Interface variants of a minibinder against an Acinetobacter PadR domain protein

Target sequence: MKQIASPIFQSFLVLLSHNQIDGWTTNKIWNNLNLSKDERQRINQQQLYRILRKLVQQGYLIKNIHLDNRRLSTFVETKSMDSFKKQFENHIVTHDSEKLELKTKELKEKQKIYENQIKASEQALEDFPELKSEILRKRKDLQKDV

Starting binder sequence: SEEEREDDIDYVYFLAYALPPKDRERLLSAVDRGDFSEAISIAERLKNAVPEDHPLAEILSSIIELLRKLRQ

The two are predicted to dock like this:
């Protein structure tokens, strides 16, 4: 039983957050998905057709059928999609801010660890003056890793 | 069908992206485990917490309906 959204669907959500797809064909949507070459080899493009069909059925998209060539059919986002994207965009902005806060906390923790290591080398210099060159070389190596 | 079930799970994920991130994570974690009763309970509590005219109320109703179908 599939319980996790496919990579194509996750990539489609990202595409929607950055674009209005009015006037786009299925091929244009497919080519603008941020998928790796490995993902494109594994993913059946028919999953994108099924996603788009579902969104048309649910009123998020309108499909303008091209009578002479169905591959030229295009999509238009509805007011329901606009309302959905406003909720989605608000949460993306909040989520990005939370990611930045977590990254900042991680960097501050690493800086504190580094400062403690420098303080420990200073104490070692006090305690073992005959090992000065060895202690200073270790501290220099620690500073290169920061 | 198996394809219909896959499409319904994908659609639950689509709709869940409108939810606040922590609530989305809780809901989708239950879906990932196949615990649709827990997922329904989470969605129902969220729906009860928002005003009836809030845009999330319709989205949560659609999620609940899909989850009930998936649980069968």
């Amino acid at each position: 039983m599939k319980q996790i959204a496919s990579p194509i669907f996750q990539s489609f959500l990202v595409l929607l957050s950055h674009n209005q797809i009015d006037g786009w064909t299925t091929n244009k949507i497919w080519n603008n998905l941020n998928l790796s070459k490995d993902e494109r080899q594994r993913i059946n493009q028919q999953q994108l057709y099924r996603i788009l069909r579902k969104l048309v059925q649910q009123g998020y998209l309108i499909k303008n059928i091209h009578l002479d060539n169905r591959r030229l059919s295009t999509f238009v986002e509805t007011k329901s999609m606009d309302s959905f994207k406003k909720q989605f965009e608000n949460h993306i902005v909040t989520h990005d801010s939370e990611k930045l806060e977590l990254k900042t906390k991680e960097l501050k923790e690493k800086q504190k660890i580094y400062e403690n290591q420098i303080k420990a080398s200073e104490q070692a210099l006090e305690d073992f003056p005959e090992l000065k060159s060895e202690i200073l070389r270790k501290r220099k190596d620690l500073q290169k890793d920061v | 069908s198996e394809e219909e079930r896959e499409d319904d799970i994908d659609y639950v994920y689509f709709l869940a992206y409108a939810l606040p991130p922590k609530d989305r994570e809780r809901l989708l974690s239950a879906v990932d485990r196949g615990d649709f009763s827990e997922a329904i309970s989470i969605a129902e509590r969220l729906k009860n917490a928002v005003p009836e005219d809030h845009p999330l109320a319709e989205i949560l109703s659609s999620i609940i309906e899909l989850l009930r179908k998936l649980r069968q």

The target is a transcription regulator PadR N-terminal domain-containing protein from Acinetobacter, and the binder is a 72-residue minibinder. The site is mostly helical. In the starting model, the binder's first helix sets Phe14 against target Phe9, Leu13, Leu55, Tyr60, Met81 and Phe84, with binder Tyr11, Leu15, Tyr17 and Ala18 packing nearby. At one end of this largely hydrophobic surface, binder Glu6 and Asp7 form salt bridges with target Arg50, and binder Asp8 pairs with target Lys54. At the other end, binder residues 18 to 21 meet target His91. All structures and binding outcomes described here come from computation rather than experiment. Each mutant is made from and compared with the current lead, initially the starting design.

With Arg5Tyr and Pro20Ser, predicted binding holds about steady. Binder Arg5 has no stable partner on the target, and tyrosine only grazes target Met1. In the loop after the first helix, serine keeps little of the proline's packing against target His91, and the backbone hydrogen bond between binder Leu19 and that histidine is lost. These losses appear tolerable in this setting, but neither change is kept.

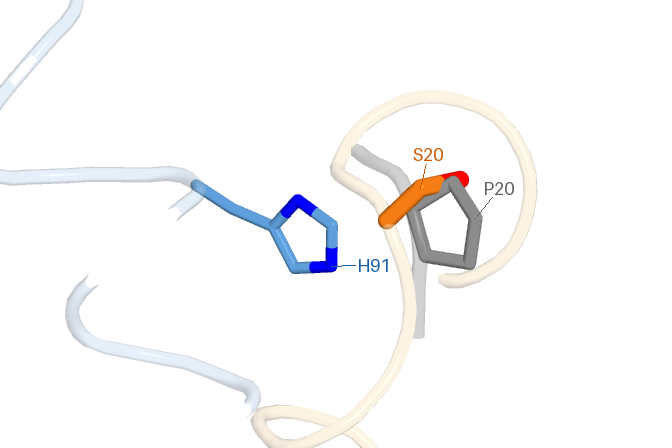
Pro20Ser near target His91, with the old side chain in gray, the new one in orange and the target residue in blue. In every panel, a dashed line is a polar contact in that particular model; the description keeps to bonds found in a majority of the models.

Gly34Ala probably leaves the binder attached about as tightly, according to the prediction. The loop glycine makes no lasting contact with the target, and the added methyl group only brushes target Met1, presumably burying too little surface to matter. The current lead is unchanged.

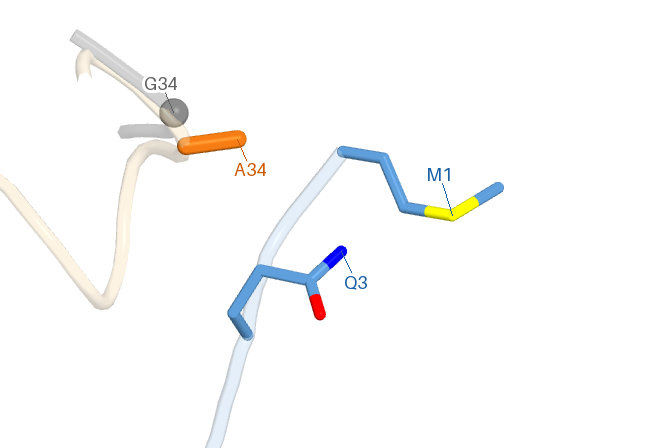
Gly34Ala, shown with target Met1 and Gln3.

Grafting Leu15His and Leu19Val onto the current lead loosens its predicted grip. Binder Leu15 ordinarily rests against target Tyr60, and Leu19 makes a backbone hydrogen bond to target His91. The mutant cannot be placed reliably, so its contacts are unknown. A polar histidine may suit the hydrophobic surface poorly, or the branched valine may disturb the loop. Both are dropped.

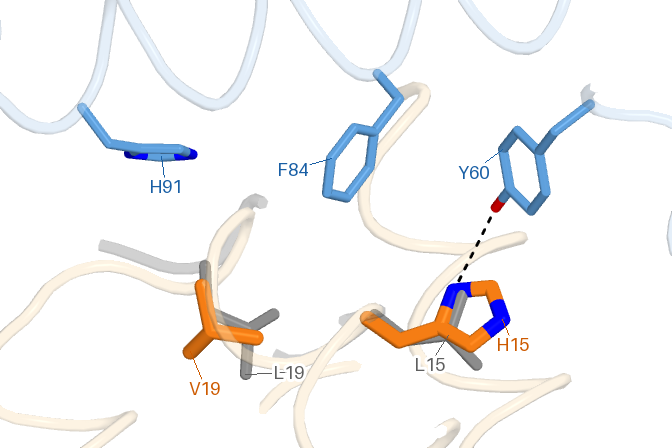
Leu15His and Leu19Val, shown with target Tyr60, Phe84 and His91.

For this binder, Asp10Ile with Phe14Met hinders predicted binding. In the current lead, Asp10 lies against target Phe9, and Phe14 occupies the center of the hydrophobic surface. No dependable bound arrangement emerges for the mutant. Replacing a broad, rigid ring with a flexible methionine is a plausible cause, although this mutant alone cannot separate the changes. The pair is not retained.

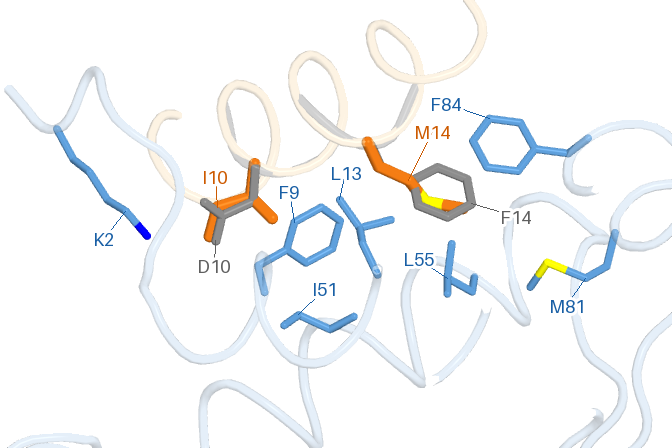
Phe14Met and Asp10Ile laid onto the earlier design's pose, with target residues including Phe9, Leu13, Ile51, Leu55 and Phe84.

With Arg33Lys, computed binding stays about the same. The arginine, in the binder's second helix, has no persistent target contact, and lysine keeps the positive charge while only skimming target Met1. The position appears peripheral, and arginine stays.

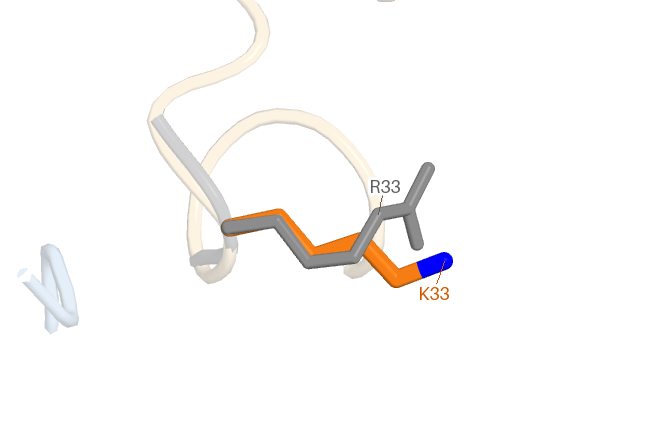
Arg33Lys, with the old binder laid onto the new pose and no target residue close enough to draw.

Tyr11Trp is predicted to leave the binder holding the target about as tightly. Tryptophan lies against target Lys54, Leu55, Gln58 and Tyr60, just as tyrosine does, while binder Tyr13 loses its contact with target Ala5. The larger ring evidently fits but finds no new partner, and it is not adopted.

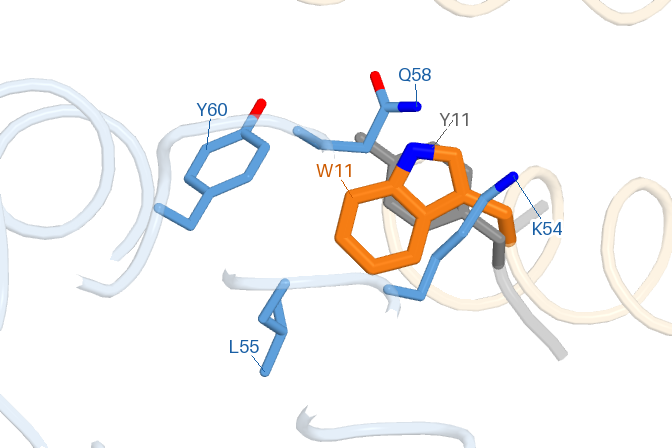
Tyr11Trp among target Lys54, Leu55, Gln58 and Tyr60.

Introducing Arg24Asn into the current lead leaves its modelled grip essentially unchanged. Neither side chain engages the target consistently from this position in the second helix. Elsewhere, binder Ile59 gains packing against target Phe84, with no evident benefit. The current lead stands.

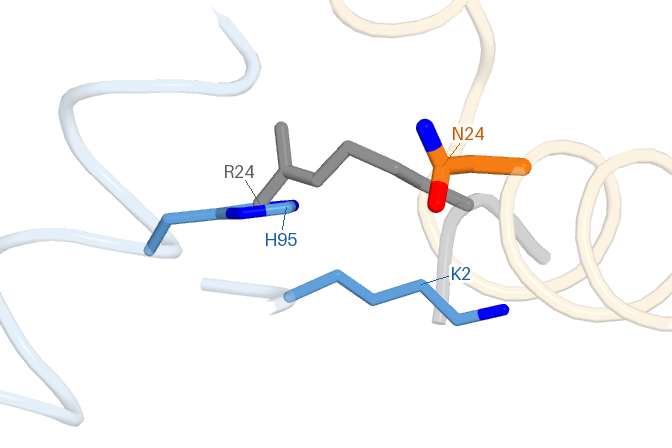
Arg24Asn, shown with target Lys2 and His95.

For this binder, Asp10Ile with Arg24Thr helps predicted binding, and the mutant becomes the current lead. Where aspartate touches target Phe9, isoleucine packs against target Ile4, Arg50, Ile51 and Lys54, whose hydrocarbon portions should suit a nonpolar side chain. Binder Thr24 both packs against and hydrogen bonds to target His91, whereas the arginine has no regular partner. The binder shifts: its Glu3 gains a salt bridge with target Arg53, and its Tyr13 leaves target Ile4 and Ala5. Either change could supply the gain. Since Ile10 is accommodated here, Phe14Met becomes the likelier cause of the earlier loss.

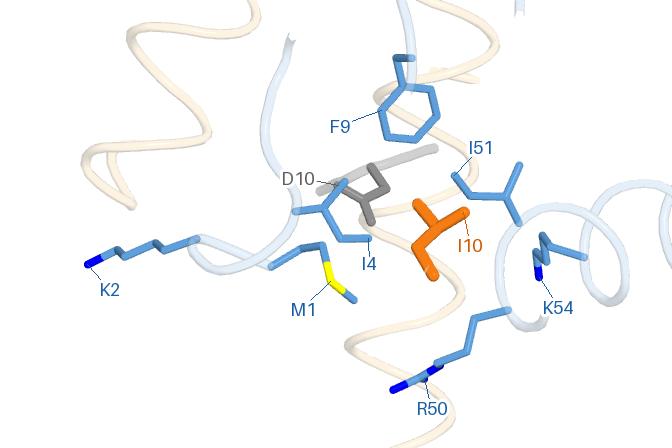
Asp10Ile with target residues including Ile4, Phe9, Arg50, Ile51 and Lys54.

With Glu3Arg and Glu6Gln, predicted binding weakens sharply. In the current lead, Glu3 forms a salt bridge with target Arg53 and a backbone hydrogen bond to target Arg50, while Glu6 pairs with Arg50 and touches target Met1. The mutant has no well-defined placement. Reversing one negative charge and removing another probably spoils the attraction to this basic patch, and both glutamates stay.

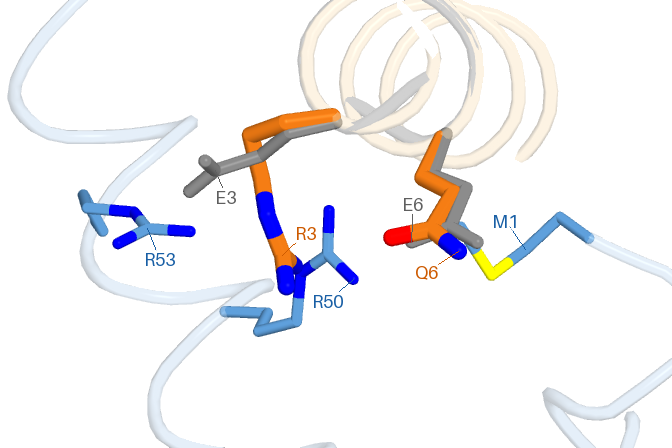
Glu6Gln and Glu3Arg laid onto the earlier design's pose, with target Met1, Arg50 and Arg53.

Together, Glu3Lys and Ala18Leu are expected to leave the binder attached far less tightly. Lysine again puts a positive charge where glutamate pairs with target Arg53. Binder Ala18 fits against target Phe84 and Gln87, where leucine may be too bulky. The mutant's position on the target is uncertain, so repulsion and crowding both remain inferences. Neither change is carried forward.

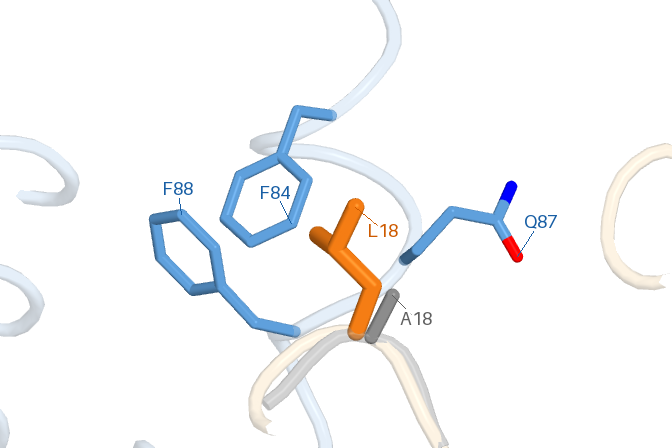
Ala18Leu laid onto the earlier design's pose, with target Phe84, Gln87 and Phe88.

Grafting Tyr11Val onto the current lead improves its predicted grip, and the change is kept. Tyrosine contacts target Lys54, Gln58 and Tyr60, whereas valine retains only Lys54. The binder shifts, bringing its Phe14 against target Phe12 and its Glu3 and Asp7 against target Arg50, while the salt bridge to target Arg53 is among the contacts lost. Given that tryptophan is neutral in the starting design, a large ring seems permissible here, but a compact side chain may let the helix settle more favorably.

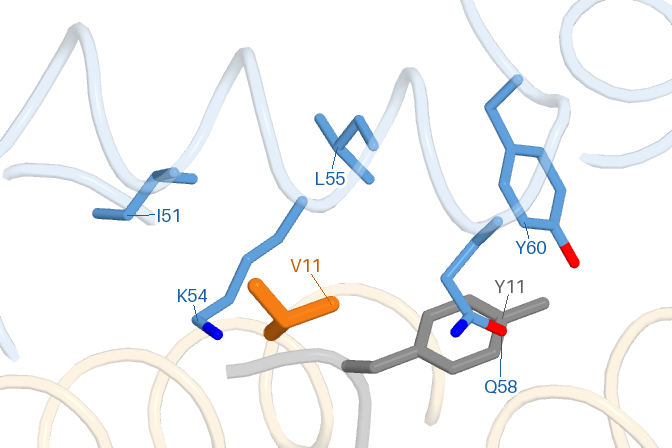
Tyr11Val, shown with target Ile51, Lys54, Leu55, Gln58 and Tyr60.

For this binder, Ser62Thr greatly hinders computed binding. Ser62, in the binder's fourth helix, packs against and hydrogen bonds to target Tyr60. Threonine loses both interactions and makes only glancing contact with target Gln58. It still has a hydroxyl group, so the extra methyl may prevent the close approach or orientation that the hydrogen bond requires. Serine is retained.

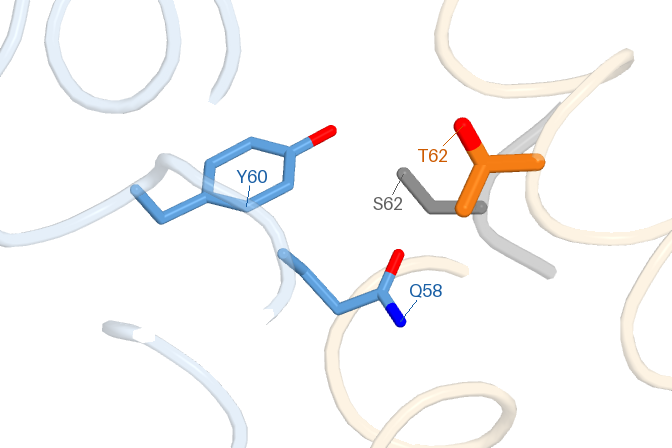
Ser62Thr, shown with target Gln58 and Tyr60.

With Glu4Asp and Pro20Ser, predicted binding falls steeply. In the current lead, Glu4 forms a salt bridge with target Lys54, and Pro20 lightly touches target His91 and His95. The mutant yields no trustworthy complex. Aspartate may be too short to reach the lysine, and serine may loosen the loop. The earlier tolerance of Pro20Ser points toward Glu4Asp, but that result involves a different lead and a different accompanying change. Both are discarded.

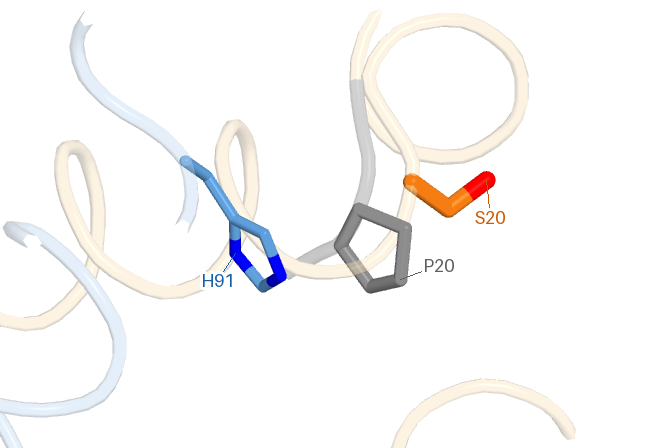
Pro20Ser laid onto the earlier design's pose, with target His91.

Leu15Pro and Leu19Ser probably leave the binder much more weakly bound, by the prediction. Binder Leu15 now packs against target Tyr60 and Phe84, and Leu19 keeps its backbone hydrogen bond to target His91. The mutant's contacts cannot be assigned with confidence. Proline lacks the amide hydrogen that a regular helix needs and may distort the main binding helix, while serine may weaken support for the loop. Both leucines remain.

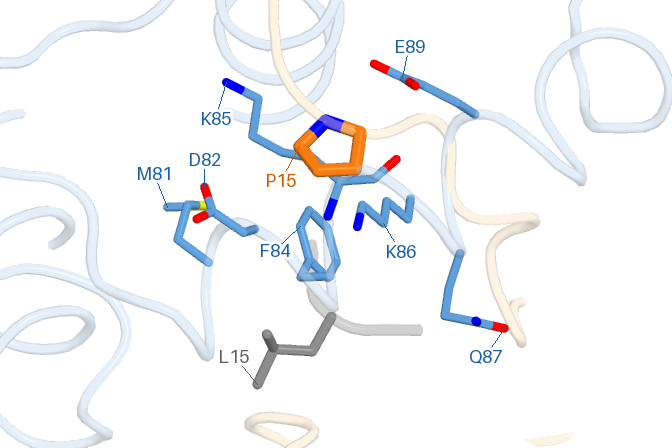
Leu15Pro laid onto the earlier design's pose, with target residues including Met81, Phe84 and Gln87.

Adding Tyr17Ile and Pro20Ser to the current lead greatly loosens its modelled grip. Binder Tyr17 spans target Phe9, Leu13 and Phe88, a surface that the shorter isoleucine is unlikely to cover. Binder Pro20 has only marginal contact with target His91 and His95, but its rigidity could matter. No reliable binding mode is found, and the loss cannot be assigned to either change alone. The current lead is kept.

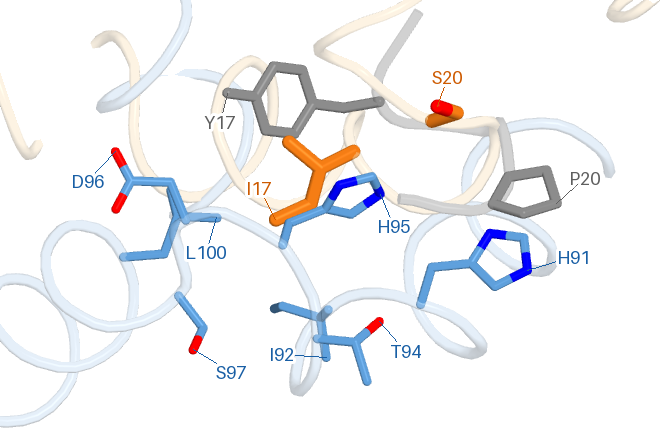
Tyr17Ile and Pro20Ser laid onto the earlier design's pose, with target residues including His91, Thr94 and His95.

For this binder, Ile59Ala hinders predicted binding. From the fourth helix, isoleucine packs against target Phe84 and Gln87, whereas alanine merely grazes target Tyr60. The binder shifts, and although its Phe14 and Tyr17 gain contacts, its Leu15 leaves target Phe84, its Pro55 leaves target Gln87, and its Ser62 loses the hydrogen bond to target Tyr60. The bulk of isoleucine appears to keep this region seated, and it stays.

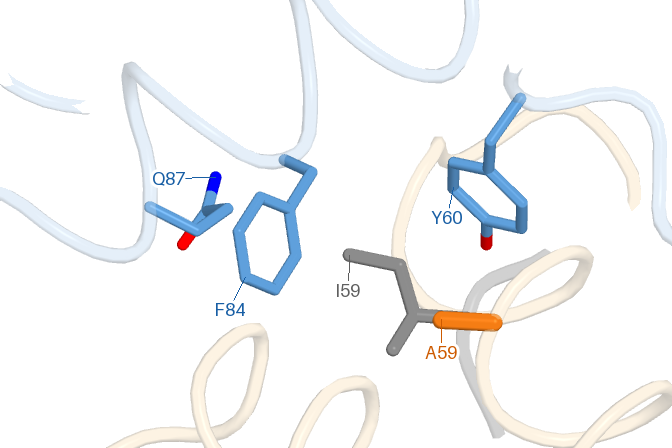
Ile59Ala, shown with target Tyr60, Phe84 and Gln87.

With Leu56Gln and Glu58Phe, predicted binding improves, and the mutant becomes the current lead. Glutamine preserves the leucine's packing against target Gln87 and adds a hydrogen bond to it. Phenylalanine trades the glutamate's hydrogen bond to target Ser80 for packing against target Tyr60 and Ser80. Binder Tyr17 and Thr24 also gain contacts with target His91. Pairing amide with amide and ring with ring plausibly explains the gain, although the separate contributions are unresolved.

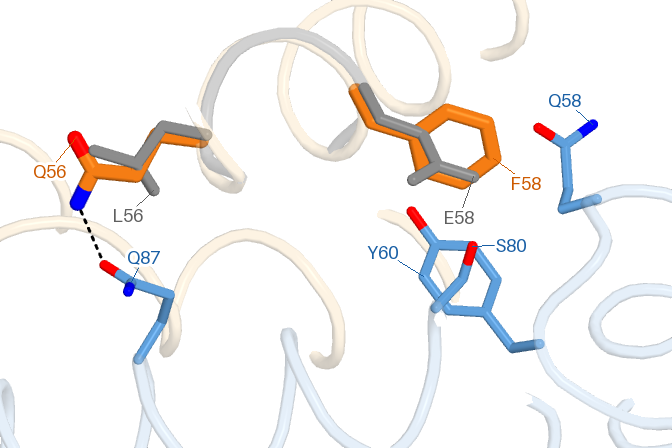
Glu58Phe and Leu56Gln, shown with target Gln58, Tyr60, Ser80 and Gln87.

Tyr17Arg is predicted to leave the binder holding the target less tightly. Arginine still lies along target Phe9, Leu13 and Phe88, and it adds contact with target His95 and a hydrogen bond to target Gln10. However, target His91 loses its interactions with binder residues 17, 19 and 24, gaining only packing from binder Pro20. The aromatic ring probably suits the hydrophobic patch better and supports the arrangement around the histidine. Tyrosine is retained.

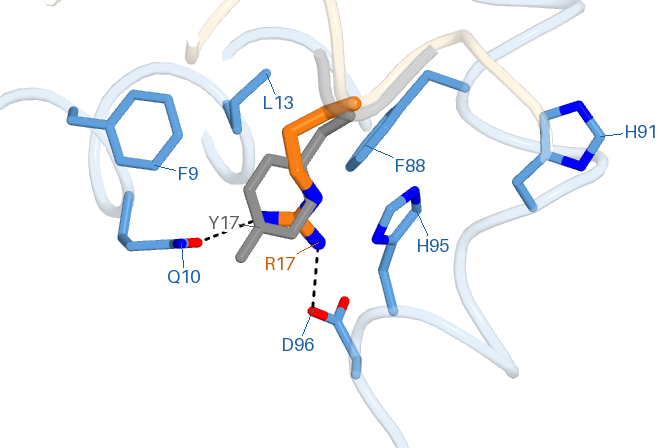
Tyr17Arg with target residues including Phe9, Gln10, Leu13, Phe88, His91 and His95.

The best design overall carries Asp10Ile, Tyr11Val, Arg24Thr, Leu56Gln and Glu58Phe. Its predicted binding is far better than that of the starting design, and its interface is modelled with confidence.

Final binder sequence: SEEEREDDIIVVYFLAYALPPKDTERLLSAVDRGDFSEAISIAERLKNAVPEDHPQAFILSSIIELLRKLRQ

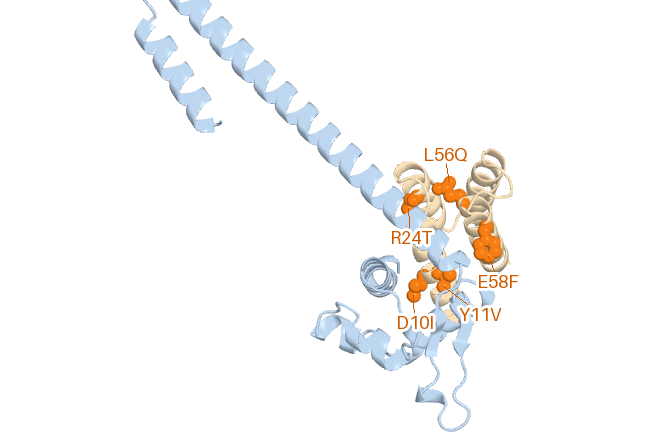
The whole final complex, with the target in pale blue, the binder in pale orange and the side chains that differ from the start as orange spheres.

The predictions favor a binder whose first helix presents a hydrophobic face, with aromatic side chains at positions 14 and 17. Binder Phe14 covers target Phe12, Leu13, Leu16, Leu55 and Phe84, and binder Tyr17 covers target Phe9, Leu13, Phe88 and His91. Around them, the preferred design has aliphatic Ile10 and Leu15, a compact Val11 and a small Ala18. Acidic residues at binder positions 3, 4, 7 and 8 face target Arg50 and Lys54, while binder Leu19 and Thr24 hold target His91 through hydrogen bonds. On the fourth helix, the predictions favor a small hydroxyl side chain at 62 for target Tyr60, hydrophobic bulk at 59 for target Phe84, and, as a pair, an amide at 56 and an aromatic ring at 58.

The single changes that the predictions disfavor are threonine at binder position 62, alanine at 59 and arginine at 17. Paired changes, which are less conclusive, also argue against positive charge at 3, a shorter acid at 4, loss of the ring at 14 or 17, added bulk at 18, and histidine or proline at 15 alongside replacement of Leu19. The modest changes tried at binder positions 33 and 34 make little predicted difference.